A minibinder for the bacterial ribosomal silencing factor RsfS

The starting design is a helical minibinder of 92 residues that rests its second and third helices against the ribosomal silencing factor RsfS.

Target sequence: MVETLEHIKNICELLDRKKGNDILVLDIRKLSSISDYFVIVSADSERGVKSLAENLVKDLKKKLKIKVRIDGLNDGRWVLIDSGDVITHIFHSDTRKVYDLESLWFEAKKVNPL

Starting design: SNIIEEALEDLIKKANSPLALVIADTVLVQYRRVLKKAAEEDEEEDEEEIEEDIEKIMKTIDKFAEPYERNGGDPEFVEQFEELAEALRELQ

The predicted pose of the binder on its target:
Amino acid sequence: MVETLEHIKNICELLDRKKGNDILVLDIRKLSSISDYFVIVSADSERGVKSLAENLVKDLKKKLKIKVRIDGLNDGRWVLIDSGDVITHIFHSDTRKVYDLESLWFEAKKVNPL
Amino acid sequence: SNIIEEALEDLIKKANSPLALVIADTVLVQYRRVLKKAAEEDEEEDEEEIEEDIEKIMKTIDKFAEPYERNGGDPEFVEQFEELAEALRELQ
């Protein structure tokens, strides 16, 4: 638990530093068994989405020595990065509005990582 | 126990990618809301909310099918979601 919250803080600090928009953290532990948290962020271009994703994966592998599973990188509209206890969702801002994942998960407690 | 809930739990166990996992889990969370409402002793207002929630689940399945297939989605997984959507329609 403490290590997971530190992991989330590291993810959010990187995303913020790399100009990710509207960072949201959802505590899904009471709703789901697949992960403990969602981190949701957006960028205004497909290239911006890919850049955020590539920076995060690089940082997770180098600094924290965490292996990750990734979907959607080539498309640059919705990238999912599964680092175990946390699934990070990097959306193009238009795609974020379409899927509205946070409304679909409205019961999840919002967390302030910083 | 519920057949649709169990099918969703099985899909989660079989998911081989983060996208498949998140889709199945998002549908499961929505379906569990339906189960909670259905377990309450019902007035007609609760039945309308249940029908609306089922429609939202079917829209979620439709909405997620395109990005799943675009990202190399497993056809068997898509077929199982189509079967779930059909089962959900029969609850209405």

Helix 2 supplies most of the interface. At its start, binder Pro18, Leu19 and Val22 cover the target's β-sheet around Leu80, while binder Ser17 and the Leu19 backbone hydrogen-bond to target Asp71. Further along, binder Asp25, Thr26 and Val29 gather around target Trp105, and binder Arg33 forms a salt bridge with target Glu107. From helix 3, binder Phe64 sits among target Trp78, Tyr99 and Leu104, and binder Arg70 pairs with target Asp75.

All structures and changes in binding described here are computed, and none has been checked by measurement. Each trial makes one or more swaps in the binder and is compared with the reference, the best design up to that point.

Trial 1. Ser17→His is predicted to diminish binding. In the loop before helix 2, serine and histidine both hydrogen-bond to target Asp71. The larger ring may suit this turn less well, but the contacts do not explain the decline. The starting design remains the reference.

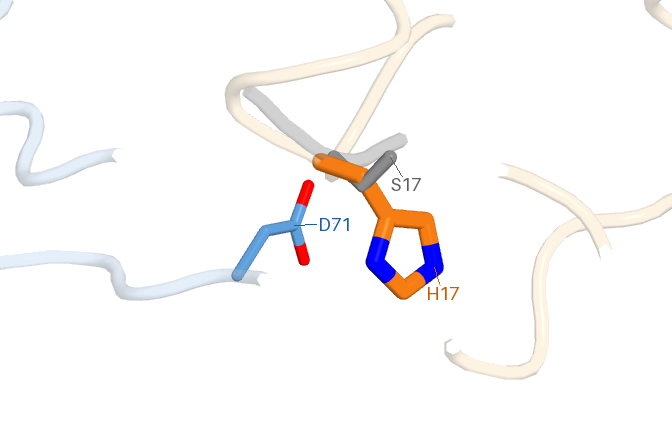
Ser17→His beside target Asp71, with the old side chain in gray, the new one in orange and target residues in blue. These views use one predicted model apiece and draw its polar contacts as dashes; some don't hold up in repeat predictions, and the text doesn't count them.

Trial 2. With Pro18→Lys, computed binding goes down. Proline, at the start of helix 2, lies against target Arg69, Leu80 and Asp82. Lysine gives up Arg69 but gains a salt bridge to Asp82 and a backbone hydrogen bond to target Asp71, while binder Val22 loses touch with target Phe38 and Ile87. The new charge pair may not repay the cost of pulling a charged group out of water beside Leu80. Proline stays.

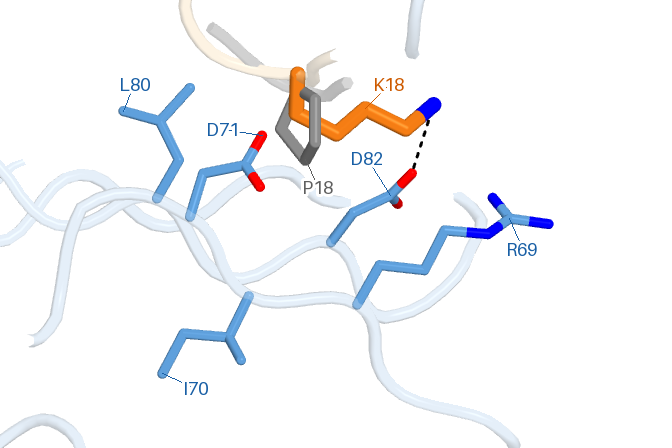
Pro18→Lys with target Arg69, Asp71, Leu80 and Asp82.

Trial 3. Pro18→His + Gln30→Val + Asn71→His is predicted to bind much more weakly. Binder His18 keeps the proline's neighbors and adds hydrogen bonds to target Asp71 and Asp82. Position 30 in helix 2 only grazes target Leu104 with either side chain, and position 71 in helix 3 stays at the fringe of target Asp75. Binder Val22 again leaves target Phe38 and Ile87, and binder Arg70 no longer rests against Asp75. The loss cannot be assigned to any one swap, and all three are dropped.

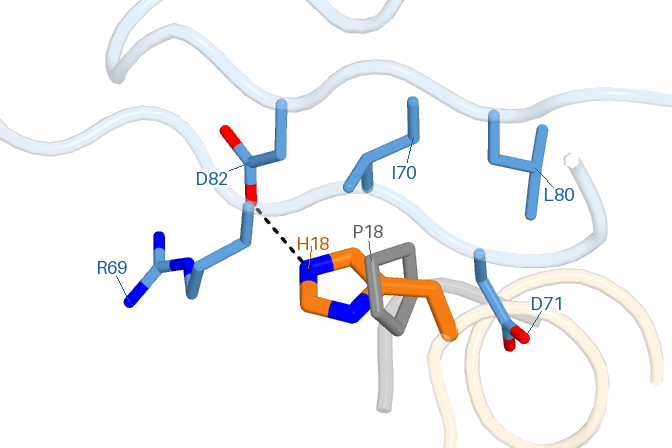
Pro18→His with target Arg69, Asp71, Leu80 and Asp82.

Trial 4. Leu19→His leaves computed binding about the same. Leucine, early in helix 2, lies across target Asp71, Trp78 and Leu80. Histidine covers the same residues and adds hydrogen bonds from its side chain to Asp71 and the Trp78 backbone, though binder Pro18 and Val22 slip away from target Asp82 and Phe38, respectively. The new bonds plausibly just offset the cost of burying a polar ring. The reference is unchanged.

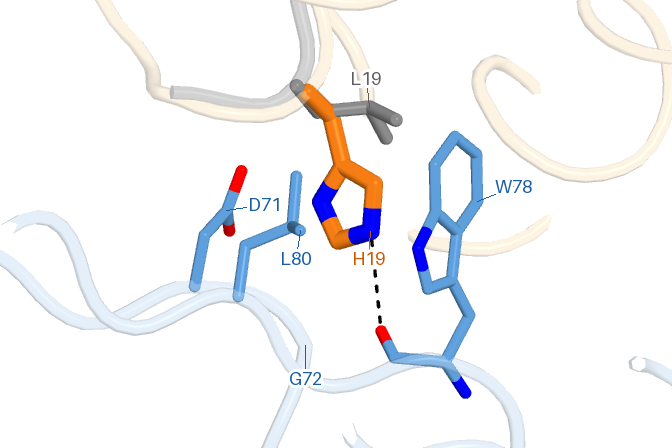
Leu19→His with target Asp71, Gly72, Trp78 and Leu80.

Trial 5. Leu19→Met is predicted to boost binding. Methionine keeps the backbone hydrogen bond to target Asp71 and meets Asp71, Trp78 and Leu80, just as leucine does. The gains appear in helix 3, where binder Pro67 reaches target Trp78 and binder Asn71 settles against target Gly72 and Asp75. A flexible, unbranched, nonpolar side chain may allow that helix to sit closer. The Met19 design becomes the reference.

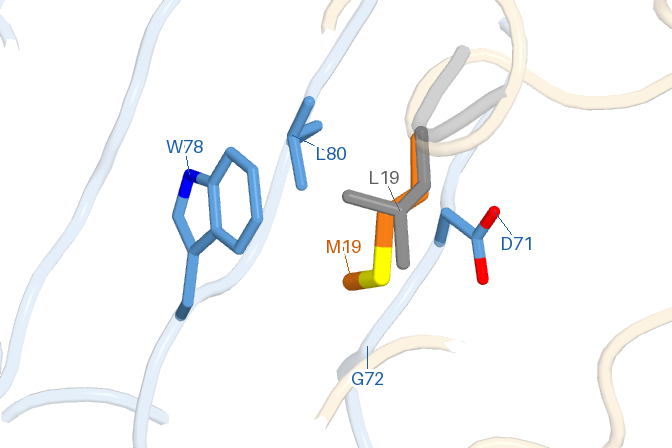
Leu19→Met with target Asp71, Gly72, Trp78 and Leu80.

Trial 6. For Arg33→Trp + Lys63→Glu + Arg70→His, the predicted effect is negative. In helix 2, binder Trp33 still lies against target Phe106 and Glu107, but lacks the arginine's salt bridge to Glu107 and hydrogen bond to the Leu104 backbone. In helix 3, binder Glu63 stays near target Tyr99 but loses the lysine's bond to the Val98 backbone, and binder His70 offers target Asp75 a hydrogen bond in place of a salt bridge. Stripping positive charge from the binder opposite an acidic surface is a likely cause, although the share of each swap is unknown. None is kept.

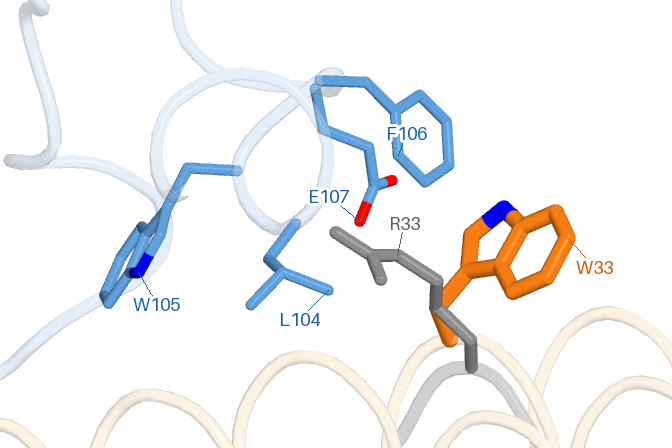
Arg33→Trp with target Leu104, Trp105, Phe106 and Glu107.

Trial 7. Pro18→Leu + Thr60→Ser + Phe64→Met makes little difference to predicted binding. Binder Leu18 picks up target Ile81 and loses Asp71. In helix 3, binder Met64 keeps only target Trp78 of the phenylalanine's partners, while binder Ser60 moves against target Leu104, which threonine only brushes. Binder Arg70 also comes near the like-charged target Arg77. Gains and losses may cancel, but this combination cannot separate them. The reference stands.

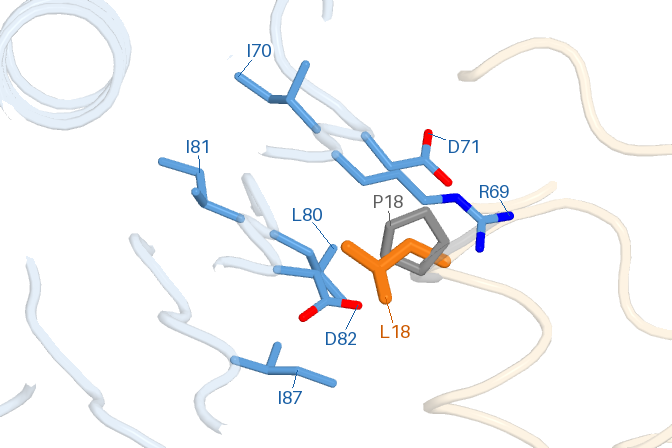
Pro18→Leu with target Arg69, Asp71, Leu80, Ile81 and Asp82.

Trial 8. Pro18→Leu alone also leaves computed binding essentially level. Leucine retains target Arg69, Leu80 and Asp82, adds Ile81, and hydrogen-bonds through its backbone to Asp71, using an amide hydrogen that proline lacks. Binder Asp25 and Arg32 gain bonds to target Ser33, while binder Met19 no longer lies against Asp71 and binder Val22 leaves target Phe38. Leucine appears to be tolerated here without an advantage of its own, and it is not carried forward from this trial.

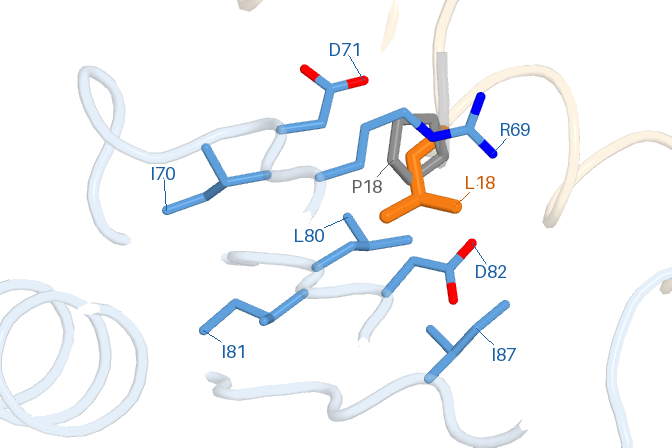
Pro18→Leu as a single swap, with target Arg69, Asp71, Leu80, Ile81 and Asp82.

Trial 9. Arg33→Asn is predicted to weaken binding. The short, neutral side chain hardly reaches target Phe106 and Glu107, and both the salt bridge and the hydrogen bond to the target's Leu104 backbone disappear. This swap isolates a position also changed in trial 6, and suggests that the arginine's length and charge are useful here. Arg33 is retained.

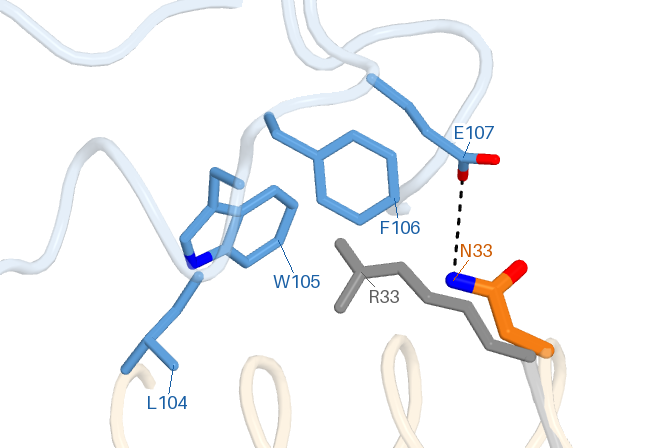
Arg33→Asn with target Leu104, Trp105, Phe106 and Glu107.

Trial 10. With Asn16→Lys + Pro18→Leu + Pro67→His, computed binding goes up. In the loop, asparagine skims target Arg69, whereas lysine has no lasting partner. Binder Leu18 spreads over target Leu80, Ile81, Asp82 and Ile87 and bonds to Asp71 through its backbone. Binder His67 keeps the proline's contacts with target Trp78 and Tyr99 and adds a hydrogen bond to Tyr99, and binder Asn71 gains one to target Asp75.

Since Leu18 alone is neutral, the gain probably involves one or both of the other swaps. Replacing a proline within helix 3 is an attractive explanation, but it is not tested separately. Binder Val22 loses target Phe38 and Ile87 here too, so that loss is a poor explanation for trials 2 and 3. All three swaps enter the reference.

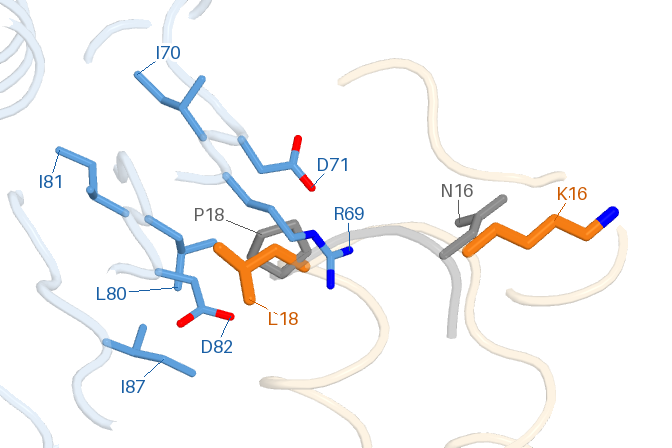
Pro18→Leu and Asn16→Lys, with target Arg69, Asp71, Leu80, Ile81, Asp82 and Ile87.

Trial 11. Phe64→Met is predicted to diminish binding sharply. Methionine still meets target Trp78 and Tyr99 but loses Leu104. Binder Gln30 and Thr60 make new contacts with Leu104, yet binder Arg33 loses its hydrogen bond to that residue and its salt bridge to target Glu107. A rigid ring may fill this aromatic pocket better and steady the surrounding interface. The same swap is part of the neutral trial 7, so its cost seems to depend on the rest of the binder. Phe64 stays.

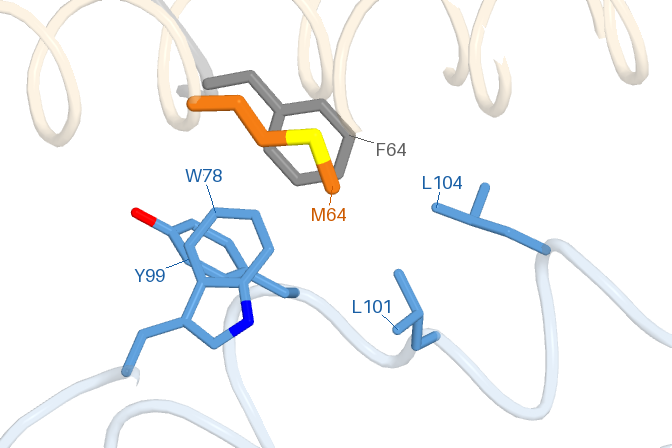
Phe64→Met with target Trp78, Tyr99, Leu101 and Leu104.

Trial 12. Lys37→Met has no clear effect on predicted binding. Neither side chain at this helix 2 position makes sustained contact with the target, which fits the result. Binder Val22 drifts from target His89 and binder Arg33 loses its bond to the target's Leu104 backbone, apparently at little cost. The swap is not kept.

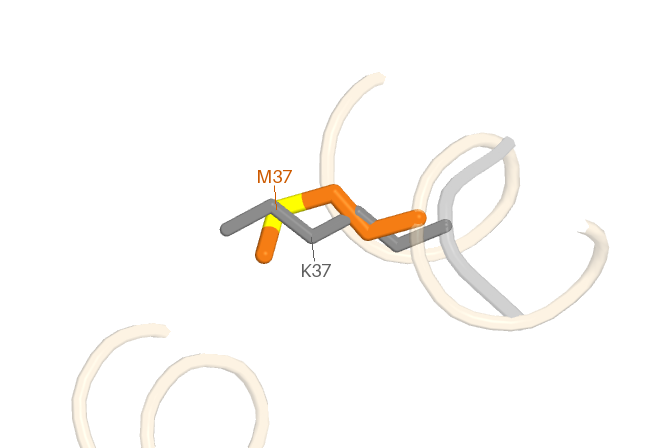
Lys37→Met, with no target residue close enough to be drawn.

Trial 13. After Lys36→Arg, computed binding is about where it was. Lysine has no regular partner at this point in helix 2, while arginine forms a salt bridge with target Glu107. That glutamate already pairs with binder Arg33, and another partner at the water-exposed edge may add little. The reference keeps Lys36.

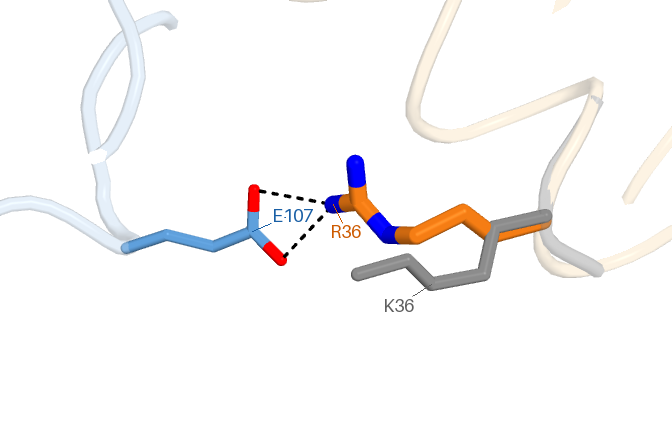
Lys36→Arg with target Glu107.

Trial 14. For Met19→Arg, the predicted effect is strongly negative. In the current reference, methionine lies against target Leu80 and bonds to Asp71 through its backbone. Arginine preserves both, adds contact with target Trp78 and forms a salt bridge to Asp75. The contacts alone do not account for the drop, but a long, charged group may be costly to fit beside Trp78 and Leu80, where neutral histidine is tolerated. Met19 remains.

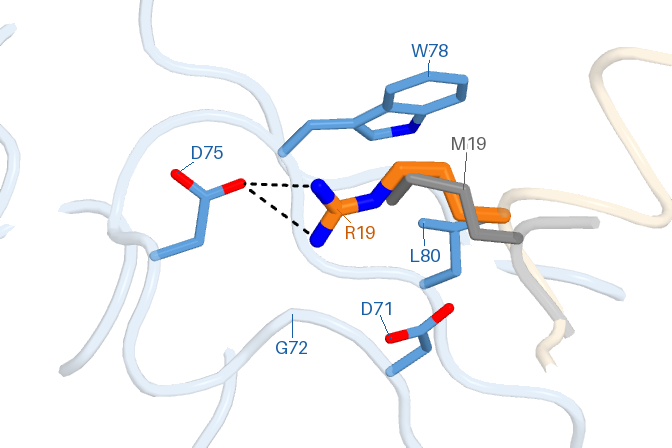
Met19→Arg with target Asp71, Asp75, Trp78 and Leu80.

Trial 15. Ile12→Val leaves predicted binding practically unchanged. In helix 1, isoleucine just skims target Ser33 and Ile34, and valine skims only Ile34. Trimming such a peripheral side chain probably removes little from the interface. The reference is unaltered.

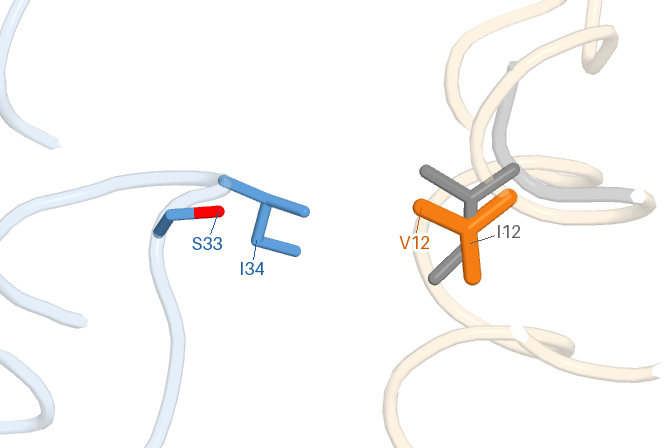
Ile12→Val with target Ser33 and Ile34.

Trial 16. The Met19→Ile variant is predicted to bind more weakly. Isoleucine keeps the backbone hydrogen bond and meets target Asp71 and Trp78 as well as Leu80, but binder Asn71 loses its hydrogen bond to target Asp75. As with leucine, a branched side chain may hinder the close approach of helix 3, so being nonpolar seems not to be enough. The swap is dropped.

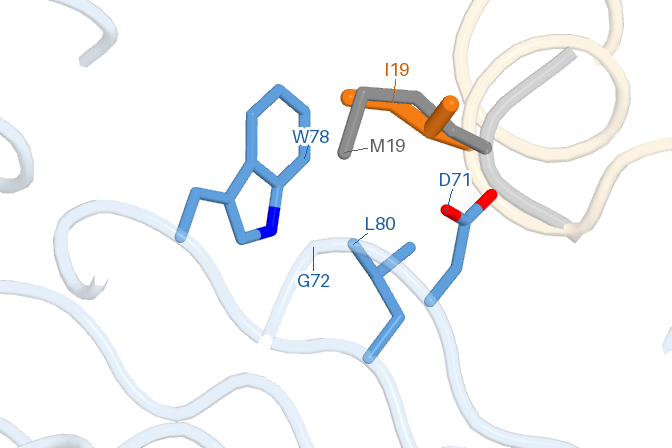
Met19→Ile with target Asp71, Gly72, Trp78 and Leu80.

The best design overall is that of trial 10, carrying Asn16→Lys + Pro18→Leu + Leu19→Met + Pro67→His. It is predicted to bind much more tightly than the starting design, and its interface is modelled with confidence.

Final design: SNIIEEALEDLIKKAKSLMALVIADTVLVQYRRVLKKAAEEDEEEDEEEIEEDIEKIMKTIDKFAEHYERNGGDPEFVEQFEELAEALRELQ

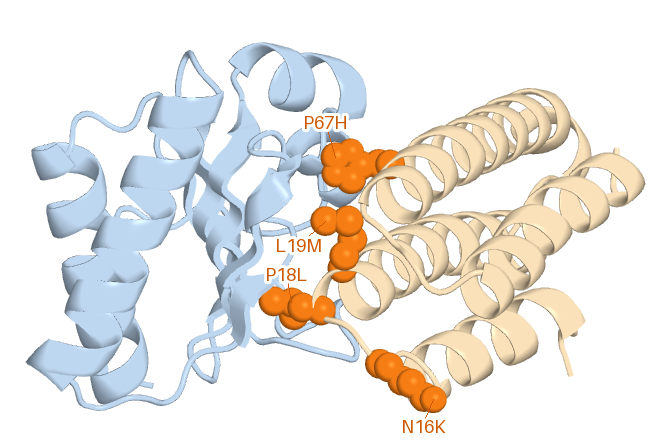
The final complex, with the target in pale blue, the binder in pale orange and side chains that differ from the start as orange spheres.

Against RsfS, the predictions favor nonpolar cover over the sheet around target Leu80, with polar bonds at its rim. Binder position 19 does best with flexible methionine, ahead of leucine, isoleucine, histidine and especially arginine. Position 18 accepts proline or leucine but does worse with lysine, and serine is preferred to histidine at 17, beside target Asp71. Binder Val22, Asp25, Thr26 and Val29 form the middle of the interface, from target Leu80 to Trp105, though no trial varies them.

Elsewhere, the predictions favor an aromatic ring at binder position 64, among target Trp78, Tyr99 and Leu104, and a long, positive side chain at 33, facing target Glu107. His67 suits target Tyr99, with the caveat that it arrives alongside other swaps. The changes tried at peripheral positions 12, 36 and 37 offer little. The predictions argue against removing Arg33 or Phe64, and against putting a positive charge at 18 or 19 for the sake of a salt bridge, since those designs gain the bridge and still have weaker computed binding.